Interviewer: The target is a DUF2087 domain-containing protein from Arthrobacter terrae: MLTGIPRNAADRDEVLAHLVIRLFGTEDVLSEPEVNRLLSTVTADVPTLRRALVDFAFLRRDRDGSLYWRTA

The starting antibody Fv, numbered sequentially along each of VH and VL, is: VH: EVQLVQSGGGLVKPGGSLRLSCAASGITISSSATSWVRQAPGKGLEWVSVIYRLGLILYADSVKGRFTISRDNSKNTLYLQMNSLRAEDTAVYYCARNSDNPESYRAFEYWGQGTLVTVSS VL: DIQMTQSPSSLSASVGDRVTITCRASQSINYYLNWYQQKPGKAPKLLIYAASNLQSGVPSRFSGSGSETEFTLTISSLHPDDFATYYCQQAYSVPSITFGQGTKVEIK

Predicted complex (target, then binder):
């Protein structure tokens, strides 16, 4: 269970990359509830982790925020 | 001060192998992310691979399955094992270490002097 | 895959000239854009990080601006030491870190 996102940028990238590879398929296109369900398996603070994955470009979401997918 | 000293390049035939080394002083390799970046003659820069502090490794698609990044923390040295070399792998290879500054998002602050790898019949 | 396109590919300028180099991204990269200087036979040197922040030890005549898809590097008054090739680098997406093709600044 993740207790926090590292403050060091390289460590943060390492943790976020590991999580995105572990939890999401390269061809997955997911709703926000589906993303939240996956993230809830590794954190109690799903909104913070979901925002970090988007902010640091490990997930992308559409303009309406309805769909999510892995970047590259 | 901070130095990344590279070695291990040379001329090799297609299908051959080489191992590049990057020895650091004044900074610890394993305390952050360290990458290989290459530059074909007369061309631009291309990221090759990264190893992170806890050991996550990522590769560019062009080298995946052929190149292996590694490090030896006791020698403060980064390595790139290059197998199944092709003519298009001909380049100057740089080791590059990420900045420790959290505001320098994924910037390469420290660079080795470069090592030429030539893959030719 | 994020493609970075620099313009111009090369330019000739005189000492004292104002020089502007443009870097365009194929998709939004927010402000995650770095600039490097490279002289022949040497490794790249970090100049600007996060679009507009001057790296320590870099002269104040260098500045960066832009966001999303369009970025500029400006040298306010060119010095002899500034004749080099300049590269932008998107730092938005890992592992797809990519560089622009470079802009060569030559003496007129």
């Amino acid at each position: 269970m993740l207790t926090g996102i590292p403050r060091n940028a390289a460590d943060r990238d390492e943790v976020l990359a590991h999580l995105v590879i572990r939890l999401f398929g390269t061809e997955d296109v997911l709703s926000e509830p589906e993303v939240n369900r996956l993230l809830s398996t590794v954190t109690a603070d799903v909104p913070t982790l979901r925002r970090a994955l988007v902010d640091f470009a490990f997930l992308r979401r559409d303009r309406d925020g309805s769909l999510y997918w892995r970047t590259a | 001060e901070v130095q990344l000293v590279q070695s291990g390049g040379g001329l090799v035939k297609p299908g051959g192998s080489l191992r590049l080394s990057c020895a650091a002083s004044g900074i610890t390799i394993s305390s952050s992310a360290t990458s290989w970046v290459r530059q074909a003659p007369g061309k631009g820069l291309e990221w090759v691979s990264v190893i992170y502090r806890l050991g996550l490794i990522l590769y560019a698609d062009s080298v995946k399955g052929r190149f292996t990044i590694s490090r030896d923390n006791s020698k403060n040295t980064l390595y790139l094992q290059m197998n199944s070399l092709r003519a298009e792998d001909t380049a100057v290879y740089y080791c590059a270490r990420n900045s420790d500054n959290p505001e320098s998002y994924r910037a390469f602050e420290y660079w080795g002097q470069g090592t030429l790898v030539t893959v030719s019949s | 895959d994020i493609q970075m396109t620099q313009s111009p590919s090369s330019l000739s300028a005189s000492v004292g000239d104002r020089v502007t180099i443009t870097c365009r991204a194929s998709q939004s990269i927010n402000y995650y854009l770095n600039w490097y200087q490279q002289k022949p036979g040497k490794a790249p040197k970090l100049l600007i990080y996060a679009a507009s922040n001057l790296q320590s030890g870099v002269p104040s005549r260098f500045s960066g601006s832009g966001s999303e898809t369009e970025f500029t590097l400006t040298i306010s008054s060119l010095h002899p030491d500034d004749f080099a090739t300049y590269y932008c680098q998107q730092a938005y997406s890992v592992p797809s870190i990519t560089f622009g093709q470079g802009t060569k600044v030559e003496i007129k």

Designer: However believable, the structures and binding effects here are all predicted, not measured.

Interviewer: What happens in the first trial, VH Y52R + VH P102V + VL S93L?

Designer: Predicted affinity falls sharply. VH Tyr52 in CDR-H2 originally rests against target Asp13 and Glu14, while the other two positions only graze the target. The variant has no reliable pose, so losing that ring is only a suspected cause.

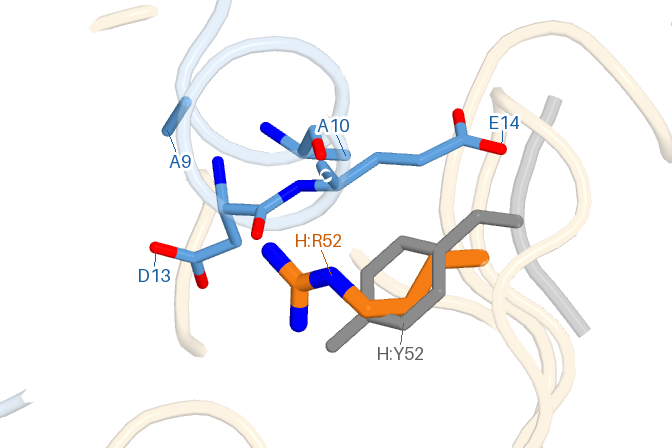
VH Y52R on the earlier pose, with the old side chain gray, the new orange, and target Ala9, Ala10, Asp13 and Glu14 blue. Throughout, dashed lines are the polar contacts of just the one model drawn; a bond that most other predictions lack is treated as absent in the text.

Interviewer: And VL S93M alone, in CDR-L3?

Designer: Predicted affinity holds about level, so the start remains the incumbent. The longer methionine lies against target Thr71 and Ala72, and VL Tyr92 gains a hydrogen bond to target Arg60, without evident benefit.

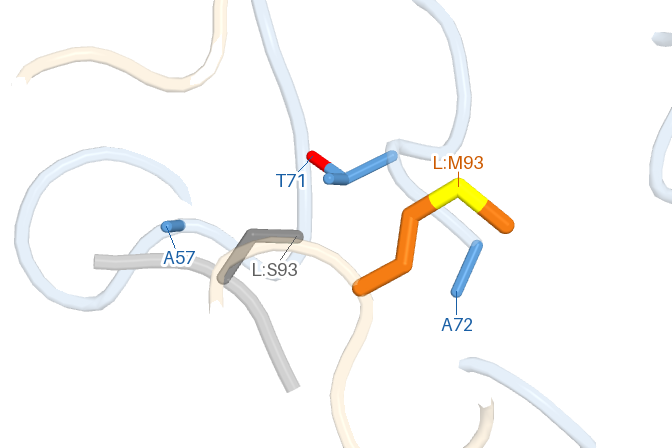
VL S93M beside target Ala57, Thr71 and Ala72.

Interviewer: What about VL Y31N, in CDR-L1?

Designer: The modelled interaction gets stronger, making this the incumbent. Neither residue keeps steady contact with the target. The bond from VL Tyr92 to target Arg60 appears again, but it brought no gain before, so the contacts leave this unexplained.

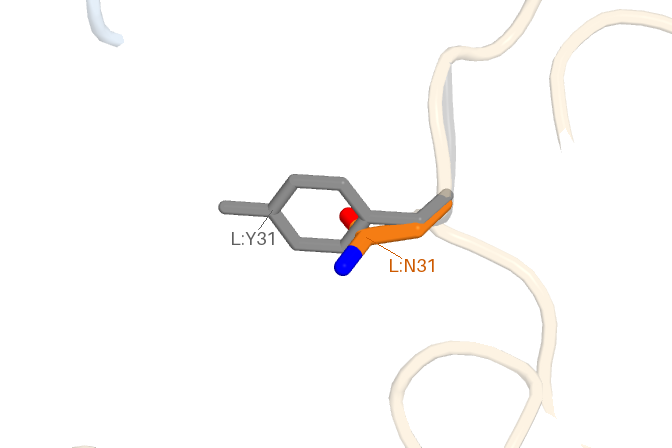
VL Y31N, with the old binder on the new pose and no target residue nearby.

Interviewer: On that background, how does VH Y52L + VH R53K + VL S28W fare?

Designer: Predicted affinity falls. VH Leu52 still touches target Glu14, VH Lys53 keeps the salt bridge to target Asp11, and VL Trp28 adds packing against target Arg60. However, VL Tyr92 loses its bond to that arginine. No single swap can be blamed.

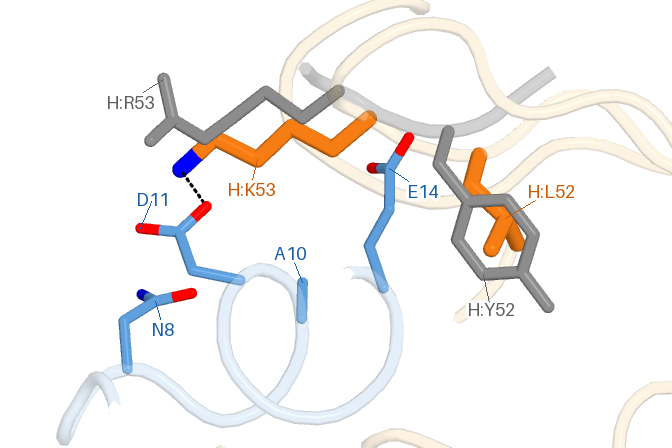
VH Y52L + VH R53K near target Asn8, Ala10, Asp11 and Glu14.

Interviewer: What does VL S93G do?

Designer: The modelled interaction is essentially unchanged, and serine stays. Glycine gives up the incumbent's packing against target Thr71, while VL Val94 gains contact with target Phe58, perhaps compensating.

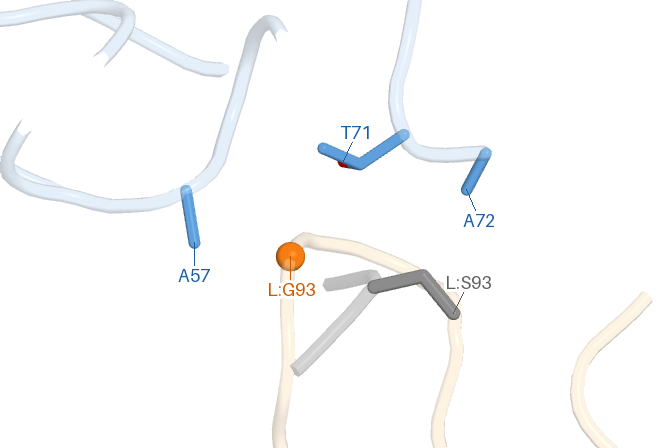
VL S93G beside target Ala57, Thr71 and Ala72.

Interviewer: And VH L56D + VH Y105G + VL I29T?

Designer: The modelled interaction gets much weaker, with no dependable pose. In the incumbent, VH Leu56 covers target Glu14, Ala17 and His18, while VH Tyr105 lies against target Ala9 and Asp13 and hydrogen-bonds to Arg12. VL Ile29 has no lasting contact. Aspartate may repel the target's glutamate, and glycine removes a whole ring, but these effects aren't separated.

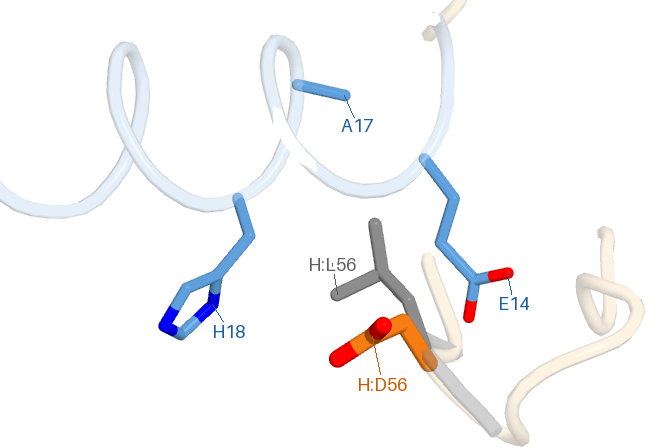
VH L56D on the earlier pose, near target Glu14, Ala17 and His18.

Interviewer: What about VH R106H, in CDR-H3?

Designer: Predicted affinity falls steeply. Arginine forms a salt bridge with target Asp13 and a hydrogen bond to the backbone of target Phe56. Histidine, shorter and mostly neutral, probably cannot do both, though its placement is uncertain.

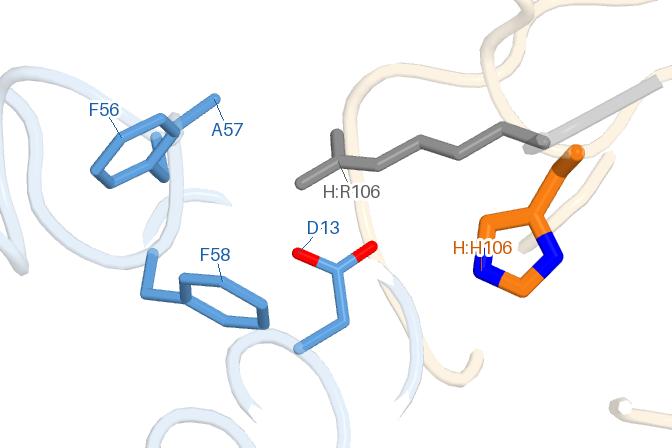
VH R106H on the earlier pose, near target Asp13, Phe56, Ala57 and Phe58.

Interviewer: And VH R106N?

Designer: The modelled interaction gets weaker, so arginine stays. Asparagine hydrogen-bonds to target Asp13 but loses the salt bridge and the link to target Phe56. The pose shifts, bringing VL Tyr92 to target Asp55 and breaking the bonds from VL Ser28 and Tyr92 to target Arg60. Keeping some hold on the target's Asp13 may explain why it costs less than histidine.

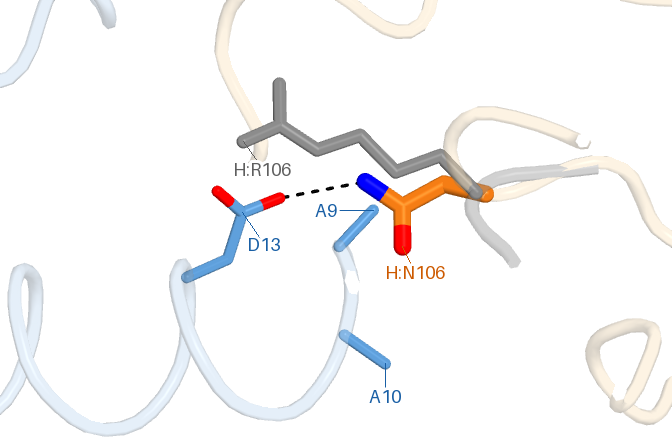
VH R106N near target Ala9, Ala10 and Asp13, with the old binder on the new pose.

Interviewer: What comes of VL I97T, in CDR-L3?

Designer: Predicted affinity rises, and the swap joins the incumbent. Neither side chain steadily touches the target. Elsewhere, VL Val94 meets target Phe58 and VL Ser28 loses its backbone bond to target Arg60. The loop may settle differently, but VL S93G gained the same packing without benefit, so the cause is unclear.

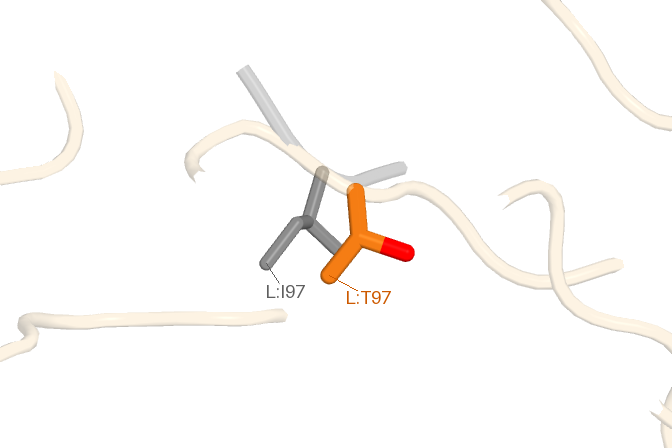
VL I97T, with no target residue close enough to show.

Interviewer: How about VH S32N + VH E103K + VL Y92I?

Designer: The modelled interaction gets stronger, and all three carry forward. VL Ile92 keeps tyrosine's packing against target Ala57 and Thr71 but cannot hydrogen-bond to Arg60. VL Ser28 regains that arginine, VL Tyr32 reaches target Ala57, and VH Leu56 leaves target Ala17. VH position 32 still only brushes target Ala10. VH position 103 makes no steady contact either way, though lysine might suit this acidic site from a distance. The credit belongs to the set.

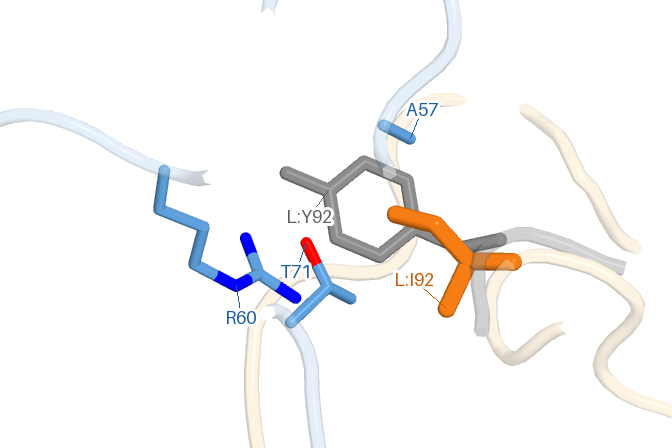
VL Y92I beside target Ala57, Arg60 and Thr71.

Interviewer: What follows from VH R53N + VL I92S + VL V94A?

Designer: A large fall in predicted affinity. VH Asn53 keeps the backbone bond to target Glu14 but offers target Asp11 a hydrogen bond in place of a salt bridge. Small VL Ser92 scarcely reaches target Ala57 and Thr71, while VL Ala94 still meets target Phe58. Lost charge pairing and lost packing could both contribute.

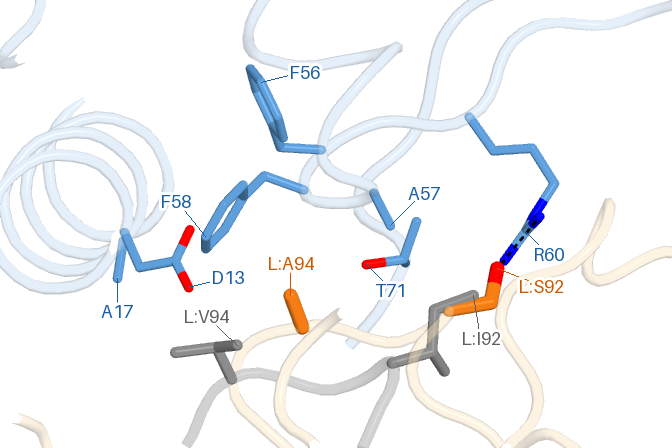
VL I92S + VL V94A near target Ala57, Phe58, Arg60 and Thr71.

Interviewer: And VH Y105R, in CDR-H3?

Designer: Predicted affinity falls. Tyrosine rests on target Ala9 and Asp13, whereas arginine finds no stable partner. Positive charge apparently cannot replace the ring's flat surface, even near an aspartate.

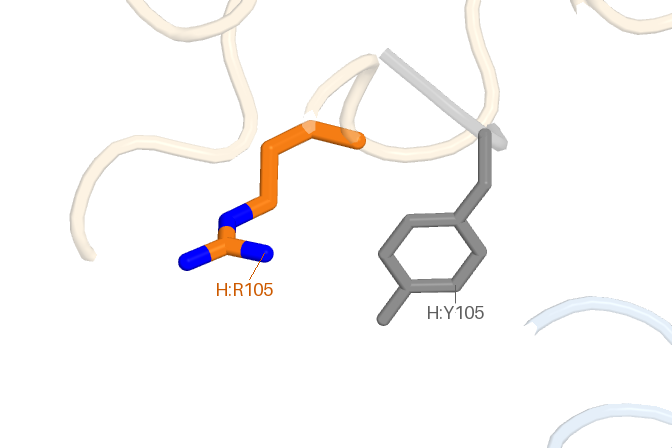
VH Y105R, with the old binder on the new pose and no target residue in range.

Interviewer: What does VH Y52E do?

Designer: It makes the modelled interaction far weaker, leaving no trustworthy pose. Tyrosine's ring lies against target Glu14, so glutamate probably both sacrifices packing and brings like charges together.

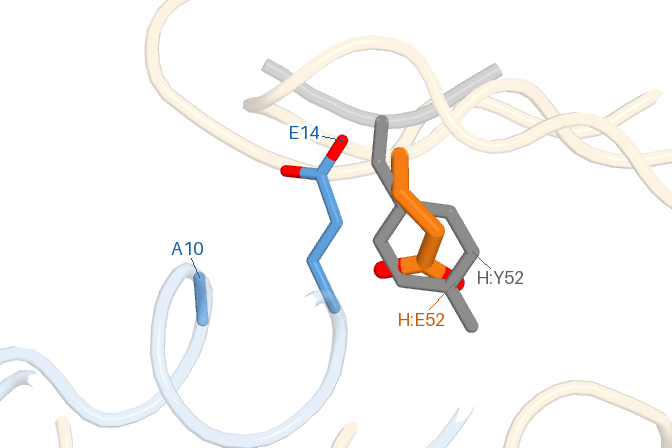
VH Y52E on the earlier pose, near target Ala10 and Glu14.

Interviewer: And VH L56K + VH P102V + VH Y105E?

Designer: Predicted affinity falls a long way, and the binder cannot be placed reliably. VH Pro102 has no steady contact to lose, but VH Leu56 meets target Glu14 and His18, and VH Tyr105 meets target Ala9 and Asp13. Charged replacements plausibly spoil that packing.

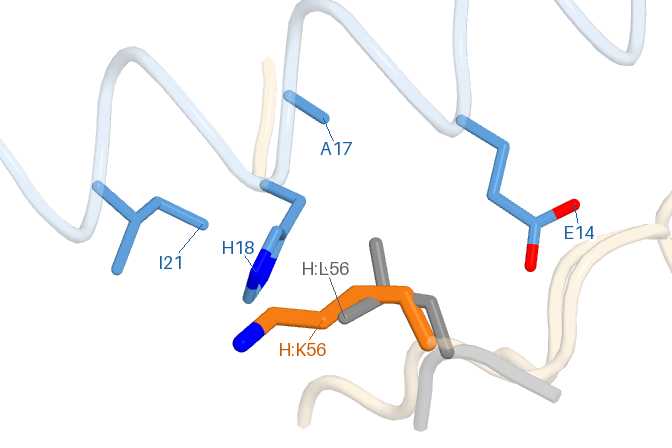
VH L56K on the earlier pose, near target Glu14, Ala17, His18 and Ile21.

Interviewer: What about VH L54P, in CDR-H2?

Designer: The modelled interaction gets much weaker, with no convincing pose. Leucine touches target Glu14 and hydrogen-bonds to it through the backbone. Proline lacks an amide hydrogen and restricts the loop's shape, so it likely disrupts that grip.

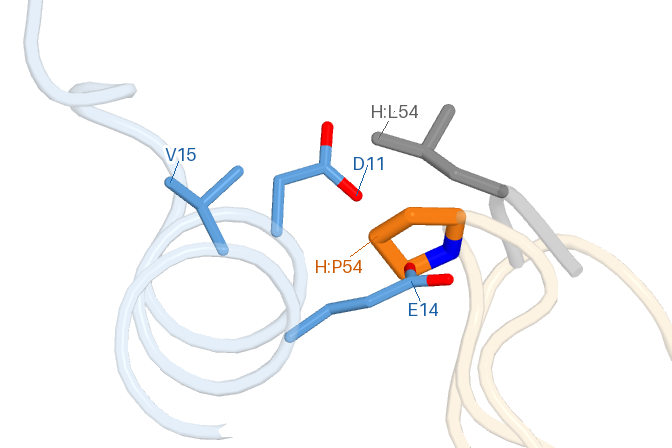
VH L54P on the earlier pose, near target Asp11, Glu14 and Val15.

Interviewer: How does VH L56Q + VH Y105E + VL S28E fare?

Designer: Predicted affinity falls heavily. The swaps remove the leucine against target Glu14 and His18, the tyrosine against target Ala9 and Asp13, and the serine whose backbone binds target Arg60. VH Glu105 might repel target Asp13, but with combined swaps and an unresolved pose, that is conjecture.

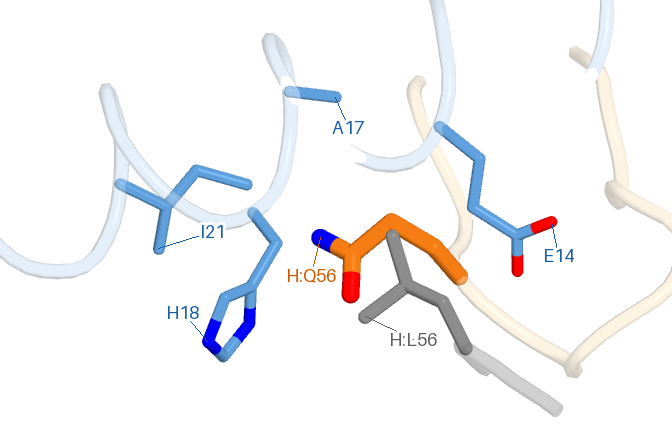
VH L56Q near target Glu14, Ala17, His18 and Ile21.

Interviewer: Which design is best overall?

Designer: The incumbent carrying VH S32N + VH E103K + VL Y31N + VL Y92I + VL I97T, whose predicted affinity is far above the start's and whose interface is modelled with confidence: VH: EVQLVQSGGGLVKPGGSLRLSCAASGITISSNATSWVRQAPGKGLEWVSVIYRLGLILYADSVKGRFTISRDNSKNTLYLQMNSLRAEDTAVYYCARNSDNPKSYRAFEYWGQGTLVTVSS VL: DIQMTQSPSSLSASVGDRVTITCRASQSINNYLNWYQQKPGKAPKLLIYAASNLQSGVPSRFSGSGSETEFTLTISSLHPDDFATYYCQQAISVPSTTFGQGTKVEIK

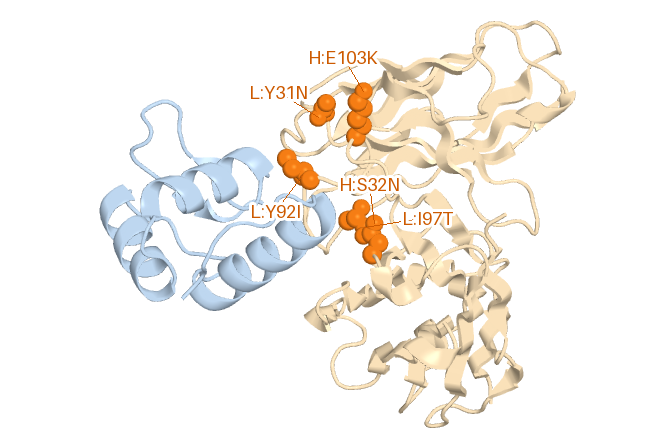
The final complex, with the target pale blue, the binder pale orange and the changed side chains as orange spheres.

Interviewer: What does this target want from a binder?

Designer: The predictions favor a VH that grips the target's acidic helix, with VH Arg53 pairing with target Asp11, VH Arg106 linking target Asp13 and Phe56, and the backbone of VH residues 53 to 56 holding target Glu14. Around these they favor uncharged packing, from aromatic VH Tyr52 and Tyr105 and from VH Leu54, Leu56 and Leu58, the last against target Ile21.

In VL, the favored design sets hydrophobic Ile92 against target Ala57 and Thr71, Val94 against target Phe58, and Gln27 and the Ser28 backbone against target Arg60. VL position 93 tolerates different sizes, and VL Asn31 and Thr97 help without steady contact.

The predictions argue against proline at VH 54, shorter replacements for VH Arg106, and trading the VH packing residues for charged ones, especially acids facing the target's own.